A tryptophan, with its broad indole ring, sits on a strand of our target, at a site that also offers tyrosines and several charged side chains. The target is a DNA-binding transcriptional regulator of the PadR family, from Bacillota.

Here is its sequence: MATDISKDLIRGHTDTIVLNILAQGDSYGYQIAKTVRMLSQNQYEINEATLYTIFRRLTKADAIESYWGDESQGSRRKYYHITNAGQTMLTDAQAAWDFAKVVIDELVTGQVPNPSGKPNVKVAGDEEI

And here is our starting minibinder, 63 residues in three helices: SDLEYAEYLTNIAMRYYFSGNDEKAARLGRYVKRFMERNLGDVDDEDVDDLFDLLDDFLEEFQ

Backbone model:
Amino acid sequence: MATDISKDLIRGHTDTIVLNILAQGDSYGYQIAKTVRMLSQNQYEINEATLYTIFRRLTKADAIESYWGDESQGSRRKYYHITNAGQTMLTDAQAAWDFAKVVIDELVTGQVPNPSGKPNVKVAGDEEI
Amino acid sequence: SDLEYAEYLTNIAMRYYFSGNDEKAARLGRYVKRFMERNLGDVDDEDVDDLFDLLDDFLEEFQ
């Protein structure tokens, strides 16, 4: 039975998720929400209020810019574009996540570094495993 | 609950905002804030406080 992912588990990563989507091309709120739902296989749905908060924070950090698209039926859509600063932020966040996910998984499951003969993690006070 | 209703309406207001319908977004946002003041104003709850803060930030868009 599928259940929604814990908000606590995904919190802190939503900025990176949005930036990664925008790195694939400019987009707007509804489409970003749809993409998140699709990529998570319906395990996570990001609501409009959360997106607003994310967009406001990323705009203040100069990581994204907004512009208005074409008008349709008297309404227009606000599009977002990732900046060069946003791309750098995304790259750094992805690298940080790649490292953290291994460490967290090992800590949560009680796993030890692989036995390949080269340590992946240096333990305090111990130069080798 | 009153908080769940306020959250639901806030998401609708945000949808109007993202579609460029500032008039409906602002009207619904102000309605939700007044609803919260009447029904949740005395509630000491972190989620209620966060929603008040979000609505205040949101409504500044229409000043």

Every structure and every effect on binding that we discuss is computed, with nothing measured at the bench. Each step makes substitutions in the parent, meaning the best binder so far. At the outset, the binder cannot be placed reliably on the target.

## Step 1: Positions 22, 30 and 55

We begin with p.Asp22Phe, p.Arg30Glu and p.Leu55Phe, which together are disfavored by the calculation. These changes in helices 2 and 3 leave the binder's placement uncertain, so no contacts explain the result. We keep the parent.

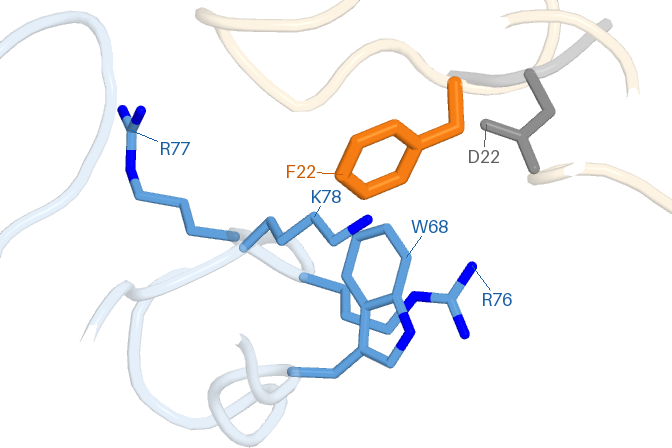
Here is p.Asp22Phe near target Trp68 and Arg76, with the old side chain gray, the new one orange and target residues blue. Dashes in these pictures mark polar contacts in a single prediction; the text counts only contacts that most of the models share.

## Step 2: Positions 18 and 61

The pair p.Phe18Leu and p.Glu61Arg is inferior by the score. Helix 1 loses an aromatic ring and helix 3 has a charge reversed, but we have no dependable interface to interpret. Both are dropped.

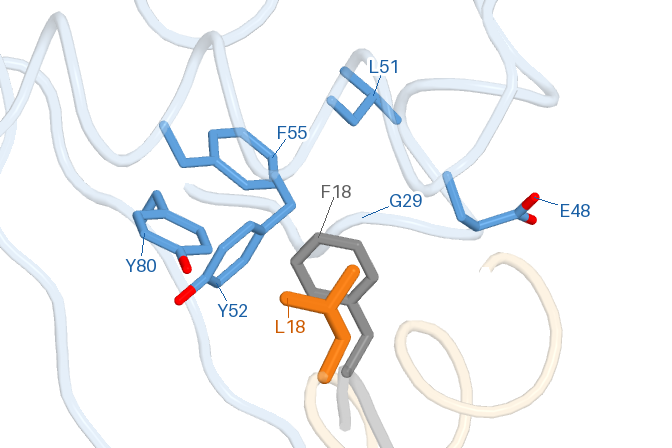
We see p.Phe18Leu with target Leu51, Tyr52 and Phe55.

## Step 3: Position 54

On its own, p.Leu54Ala is predicted to weaken binding. It trims a hydrophobic side chain on helix 3, though without a settled pose we cannot say what is lost. The leucine stays.

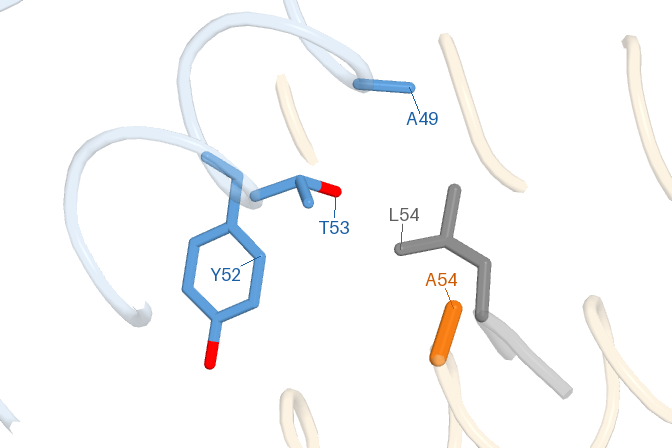
Target Ala49, Tyr52 and Thr53 appear beside p.Leu54Ala.

## Step 4: Positions 54 and 57

Also on helix 3, p.Leu54Val with p.Asp57Trp is predicted to be tolerated, leaving things about level. The binder still finds no definite position, and the parent stands.

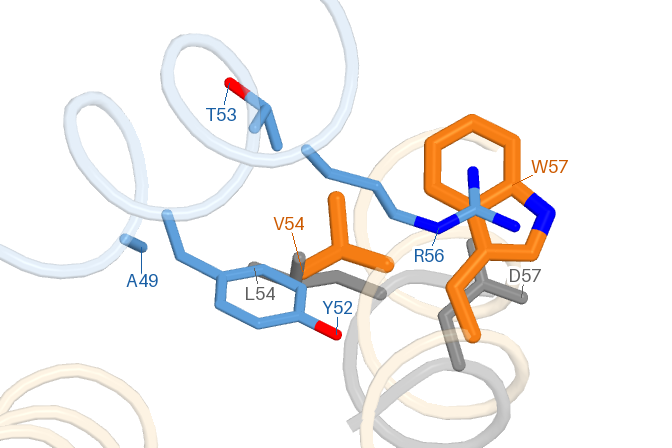
This shows p.Leu54Val and p.Asp57Trp with target Tyr52, Thr53 and Arg56.

## Step 5: Positions 17, 19 and 22

With p.Tyr17Phe, p.Ser19Met and p.Asp22Phe, predicted affinity increases, and we have a new parent with an interface we can read. On binder helix 1, Phe17 rests against target Trp68 and Lys78, and Met19 against target Tyr30. From helix 2, binder Phe22 meets target Trp68 and Arg76.

Nonpolar side chains plausibly suit these rings and the long hydrocarbon stems of lysine and arginine. Since the three arrive together, none gets individual credit.

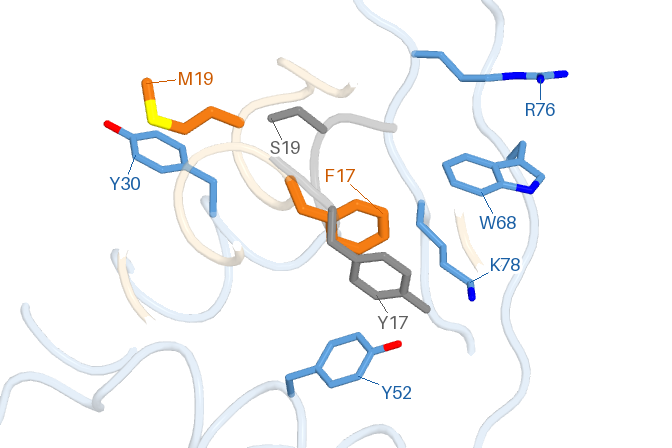
Here p.Tyr17Phe and p.Ser19Met appear with target Tyr30, Trp68 and Lys78.

## Step 6: Positions 10, 12 and 27

The set p.Thr10Val, p.Ile12Ala and p.Arg27Glu is favored by the calculation and carried forward. None of these positions in helices 1 and 2 touches the target consistently, before or after, so the benefit may lie within the binder's own fold.

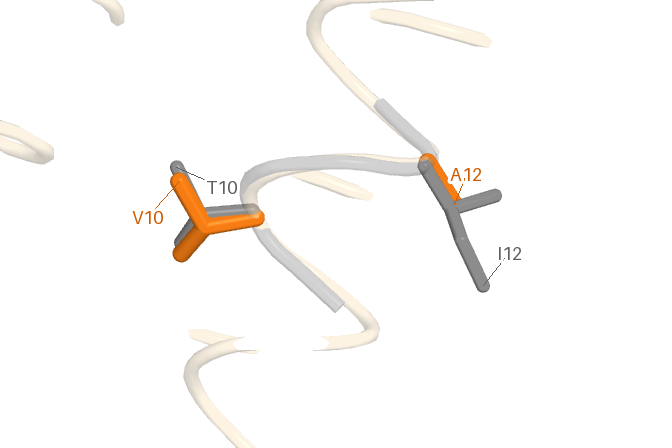
No target residue is near enough to appear with p.Thr10Val and p.Ile12Ala.

## Step 7: Positions 14 and 58

Combining p.Met14Leu and p.Phe58Ile is predicted to be damaging. Binder position 14, on helix 1, still meets target Glu48, Ala49 and Tyr52, and position 58, on helix 3, still meets that tyrosine. Perhaps branched side chains fit the same partners less snugly than a flexible methionine and a flat ring. We retain the parent.

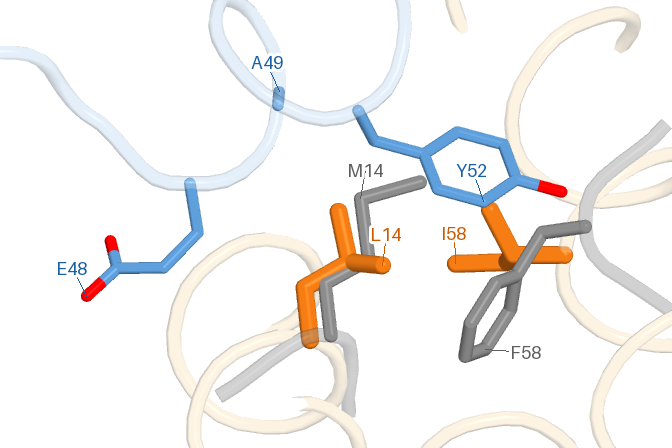
Target Glu48, Ala49 and Tyr52 are drawn with p.Met14Leu and p.Phe58Ile.

## Step 8: Positions 57 and 61

After p.Asp57Glu and p.Glu61Leu, predicted affinity decreases sharply. In the parent's helix 3, Asp57 forms a salt bridge with target Arg56, while Glu61 pairs with target Lys78 and hydrogen-bonds to target Tyr52. The variant has no reliable pose and is discarded. Leucine can make neither of Glu61's polar interactions, a likely cause, although the longer acid at position 57 may contribute.

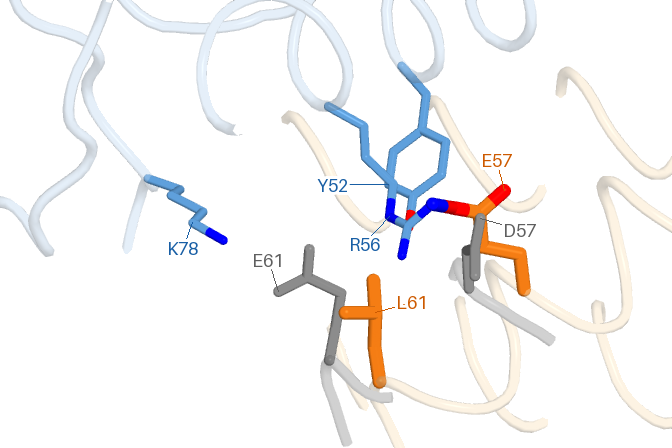
We see p.Asp57Glu and p.Glu61Leu beside target Tyr52, Arg56 and Lys78.

## Step 9: Positions 7 and 32

Together, p.Glu7Gln and p.Val32Thr are superior by the score and enter the parent. Helix 1 sheds a charge and helix 2 gains a hydroxyl. Neither position has a persistent target partner in either design, so contacts leave this gain unexplained.

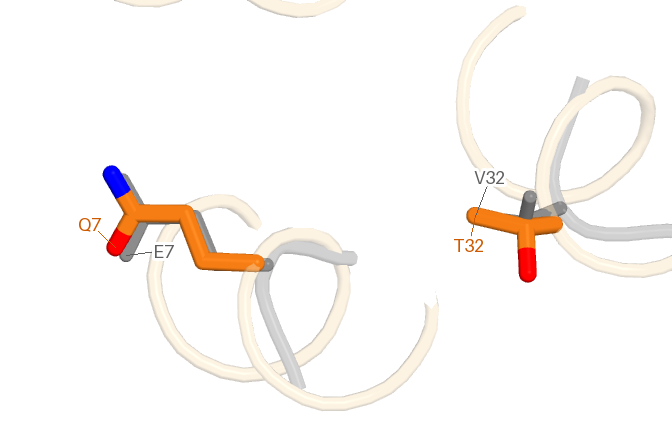
Here are p.Glu7Gln and p.Val32Thr, with the target too distant to draw.

## Step 10: Positions 18 and 58

The calculation strongly disfavors p.Phe18Val with p.Phe58Tyr. Binder Phe18 nestles among target Gly29, Tyr30, Glu48, Leu51, Tyr52 and Phe55. Valine has a backbone hydrogen bond to target Tyr30 but no longer reaches Leu51 or Phe55, which suggests an underfilled pocket. Binder Tyr58 keeps the contact with target Tyr52.

Elsewhere, binder Asn11 loses its hydrogen bonds to the target backbone at Glu48 and Ala49. New packing by binder Phe17, Met19 and Leu54 does not compensate, and the parent stays.

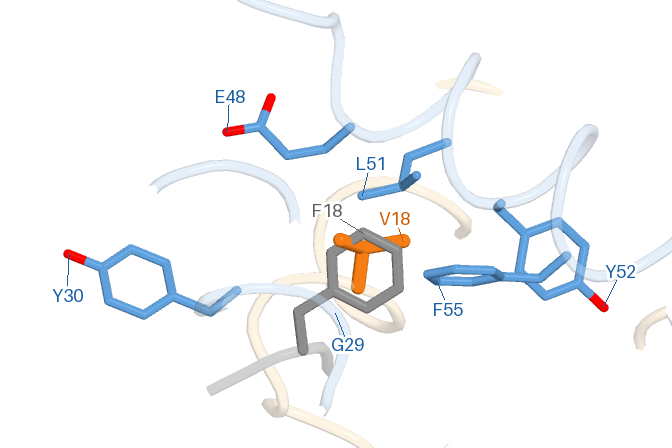
This shows p.Phe18Val among target Tyr30, Leu51, Tyr52 and Phe55.

## Step 11: Positions 4 and 5

Near the start of helix 1, p.Glu4Ala and p.Tyr5Glu are predicted to be advantageous, and we adopt both. Old and new residues alike lack lasting target contacts. Alanine and glutamate generally suit the beginning of a helix, so an effect on the fold is possible.

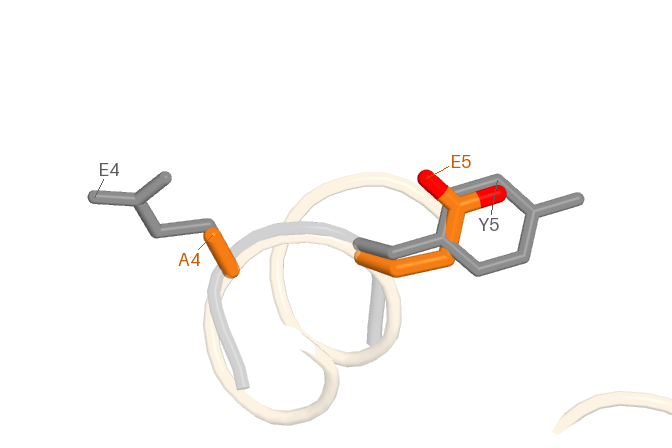
The view of p.Glu4Ala and p.Tyr5Glu has no target residue within range.

## Step 12: Position 26

In helix 2, p.Ala26Lys is predicted to strengthen binding and is kept. Neither side chain steadily engages the target. However, Gly20 in the binder's loop gains a backbone-to-backbone hydrogen bond with target Arg76, while binder Leu54 loses contact with target Tyr52. The lysine may act indirectly, by shifting how the binder sits.

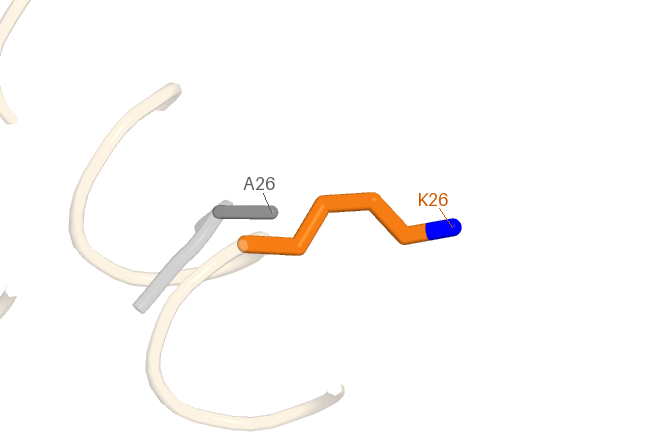
Here is p.Ala26Lys, with no target residue close enough to show.

## Step 13: Positions 11 and 61

The variant with p.Asn11Val and p.Glu61Trp is far inferior by the score. Valine's side chain cannot reproduce binder Asn11's hydrogen bonds to the target backbone at Glu48 and Ala49, and tryptophan cannot form the salt bridge to target Lys78. Either loss could explain why the pose becomes uncertain. We take neither substitution.

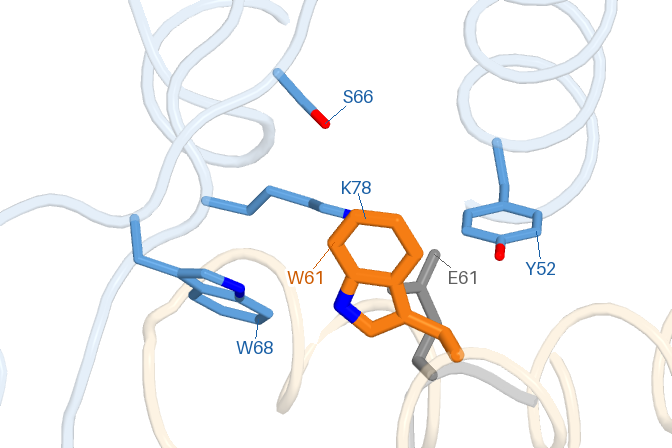
Laid onto the parent's pose, p.Glu61Trp appears with target Tyr52, Trp68 and Lys78.

## Step 14: Position 22

With p.Phe22Tyr alone, predicted affinity decreases. The ring still lies against target Trp68, and the tyrosine adds hydrogen bonds to the target backbone at Arg76 and Lys78. But its packing against Arg76 disappears, as does binder Gly20's backbone bond to that residue. The new bonds apparently do not repay what they displace, so phenylalanine remains.

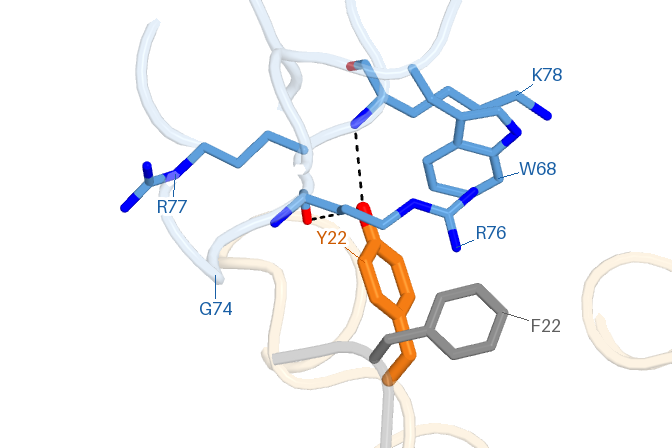
Target Trp68, Arg76 and Lys78 are shown with p.Phe22Tyr.

## Step 15: Positions 11, 20 and 57

The trio p.Asn11Ile, p.Gly20Asp and p.Asp57Trp is predicted to be severely damaging and is set aside. In the parent, these positions supply hydrogen bonds to the backbone of target Glu48, Ala49 and Arg76, plus the salt bridge to target Arg56. The variant cannot be placed with confidence. Lost polar partners may be responsible, or the loop may need glycine's flexibility.

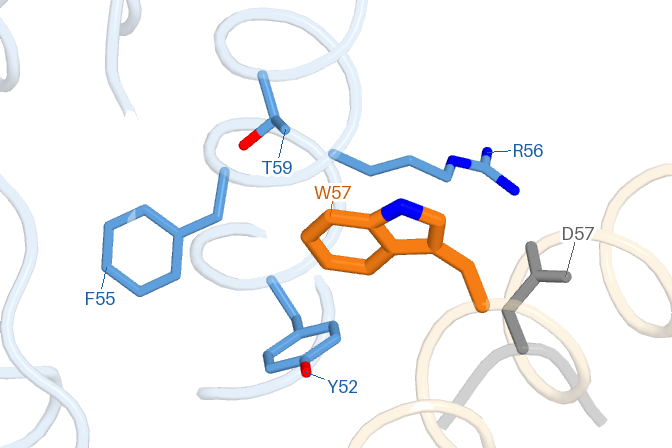
We see p.Asp57Trp beside target Tyr52, Phe55 and Arg56.

## Step 16: Positions 17 and 58

Introducing p.Phe17Trp and p.Phe58Tyr is predicted to weaken binding greatly. The parent's Phe17 lies against target Trp68 and Lys78, and its Phe58 against target Tyr52. Enlarging both leaves no trustworthy pose, possibly through crowding. Binder Tyr58 has now featured in two large losses, though never alone. The parent is unchanged.

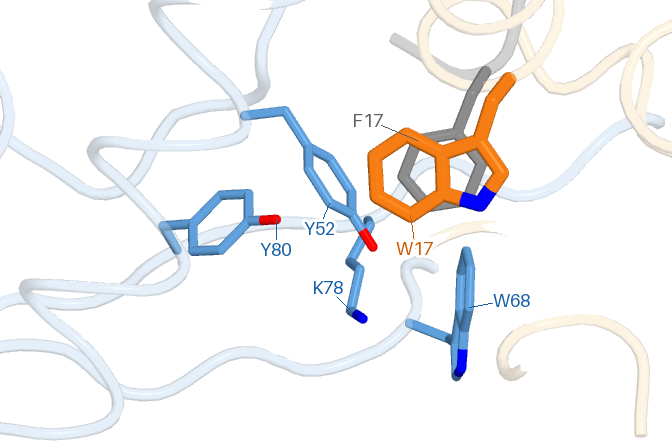
This shows p.Phe17Trp with target Tyr52, Trp68 and Lys78.

## Step 17: Positions 50 and 55

The calculation favors p.Asp50Glu with p.Leu55Phe, and both join the parent. These helix 3 positions make no sustained target contact before or after, but binder Leu54 now reaches target Tyr52 and Thr53, suggesting a better seated helix. Recall that p.Leu55Phe belongs to the disfavored set in step 1: a group's result need not apply to each member.

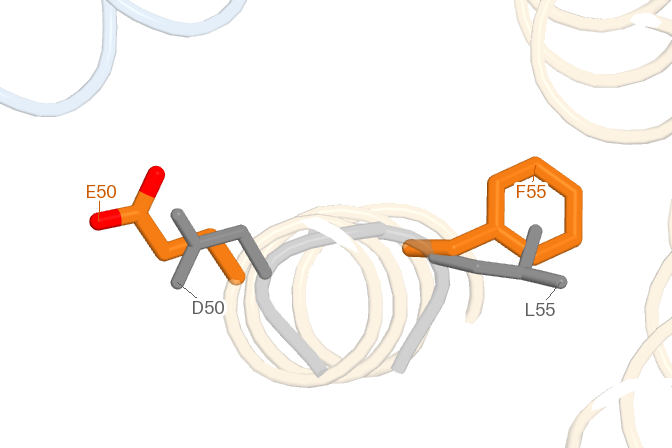
Here p.Asp50Glu and p.Leu55Phe appear with no target residue nearby.

## Step 18: Positions 54 and 61

With p.Leu54Ser and p.Glu61Arg, predicted affinity decreases steeply. The parent's Leu54 covers target Ala49, Tyr52 and Thr53, a job for which serine is probably too small and polar. Arginine puts a positive charge where binder Glu61 pairs with target Lys78, and may repel it. The pose is no longer well defined, and we keep the parent.

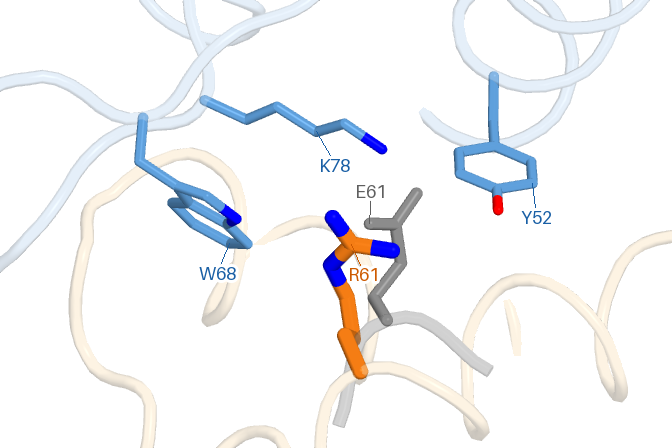
Target Tyr52, Trp68 and Lys78 accompany p.Glu61Arg.

## What this target wants

The best design is the one from step 17. It is far superior to the start by the score, and its interface is predicted with confidence.

Its sequence is: SDLAEAQYLVNAAMRYFFMGNFEKAKELGRYTKRFMERNLGDVDDEDVDELFDLFDDFLEEFQ

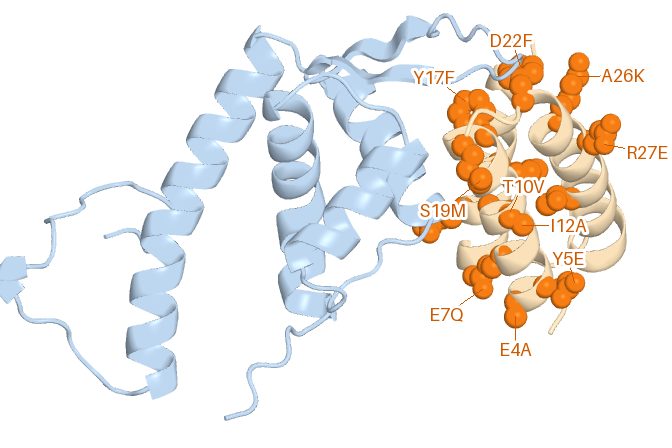
The final complex shows the target in pale blue and the binder in pale orange, with side chains that differ from the start as orange spheres.

The predictions favor a hydrophobic face on the binder. Phe18 fills the pocket lined by target Leu51, Tyr52 and Phe55, while binder Phe17 and Phe22 meet target Trp68. Binder Met19 covers target Tyr30, and binder Met14, Leu54 and Phe58 gather around target Tyr52.

Around that face, they favor matched polar partners: binder Asp57 and Glu61 opposite target Arg56 and Lys78, and binder Asn11 and Gly20 bonded to the target backbone. Binder Arg15 also pairs with target Glu48, though no step tests it. Positions away from the interface are worth varying too, since several predicted gains arise there.

The calculation disfavors tyrosine at binder position 22. It also disfavors combinations that shrink binder Phe18, enlarge Phe17, replace Met14 or Phe58, put serine at position 54, or give up the polar partnerships of Asn11 and Glu61. Because those changes come in groups, the blame on any one of them remains an inference.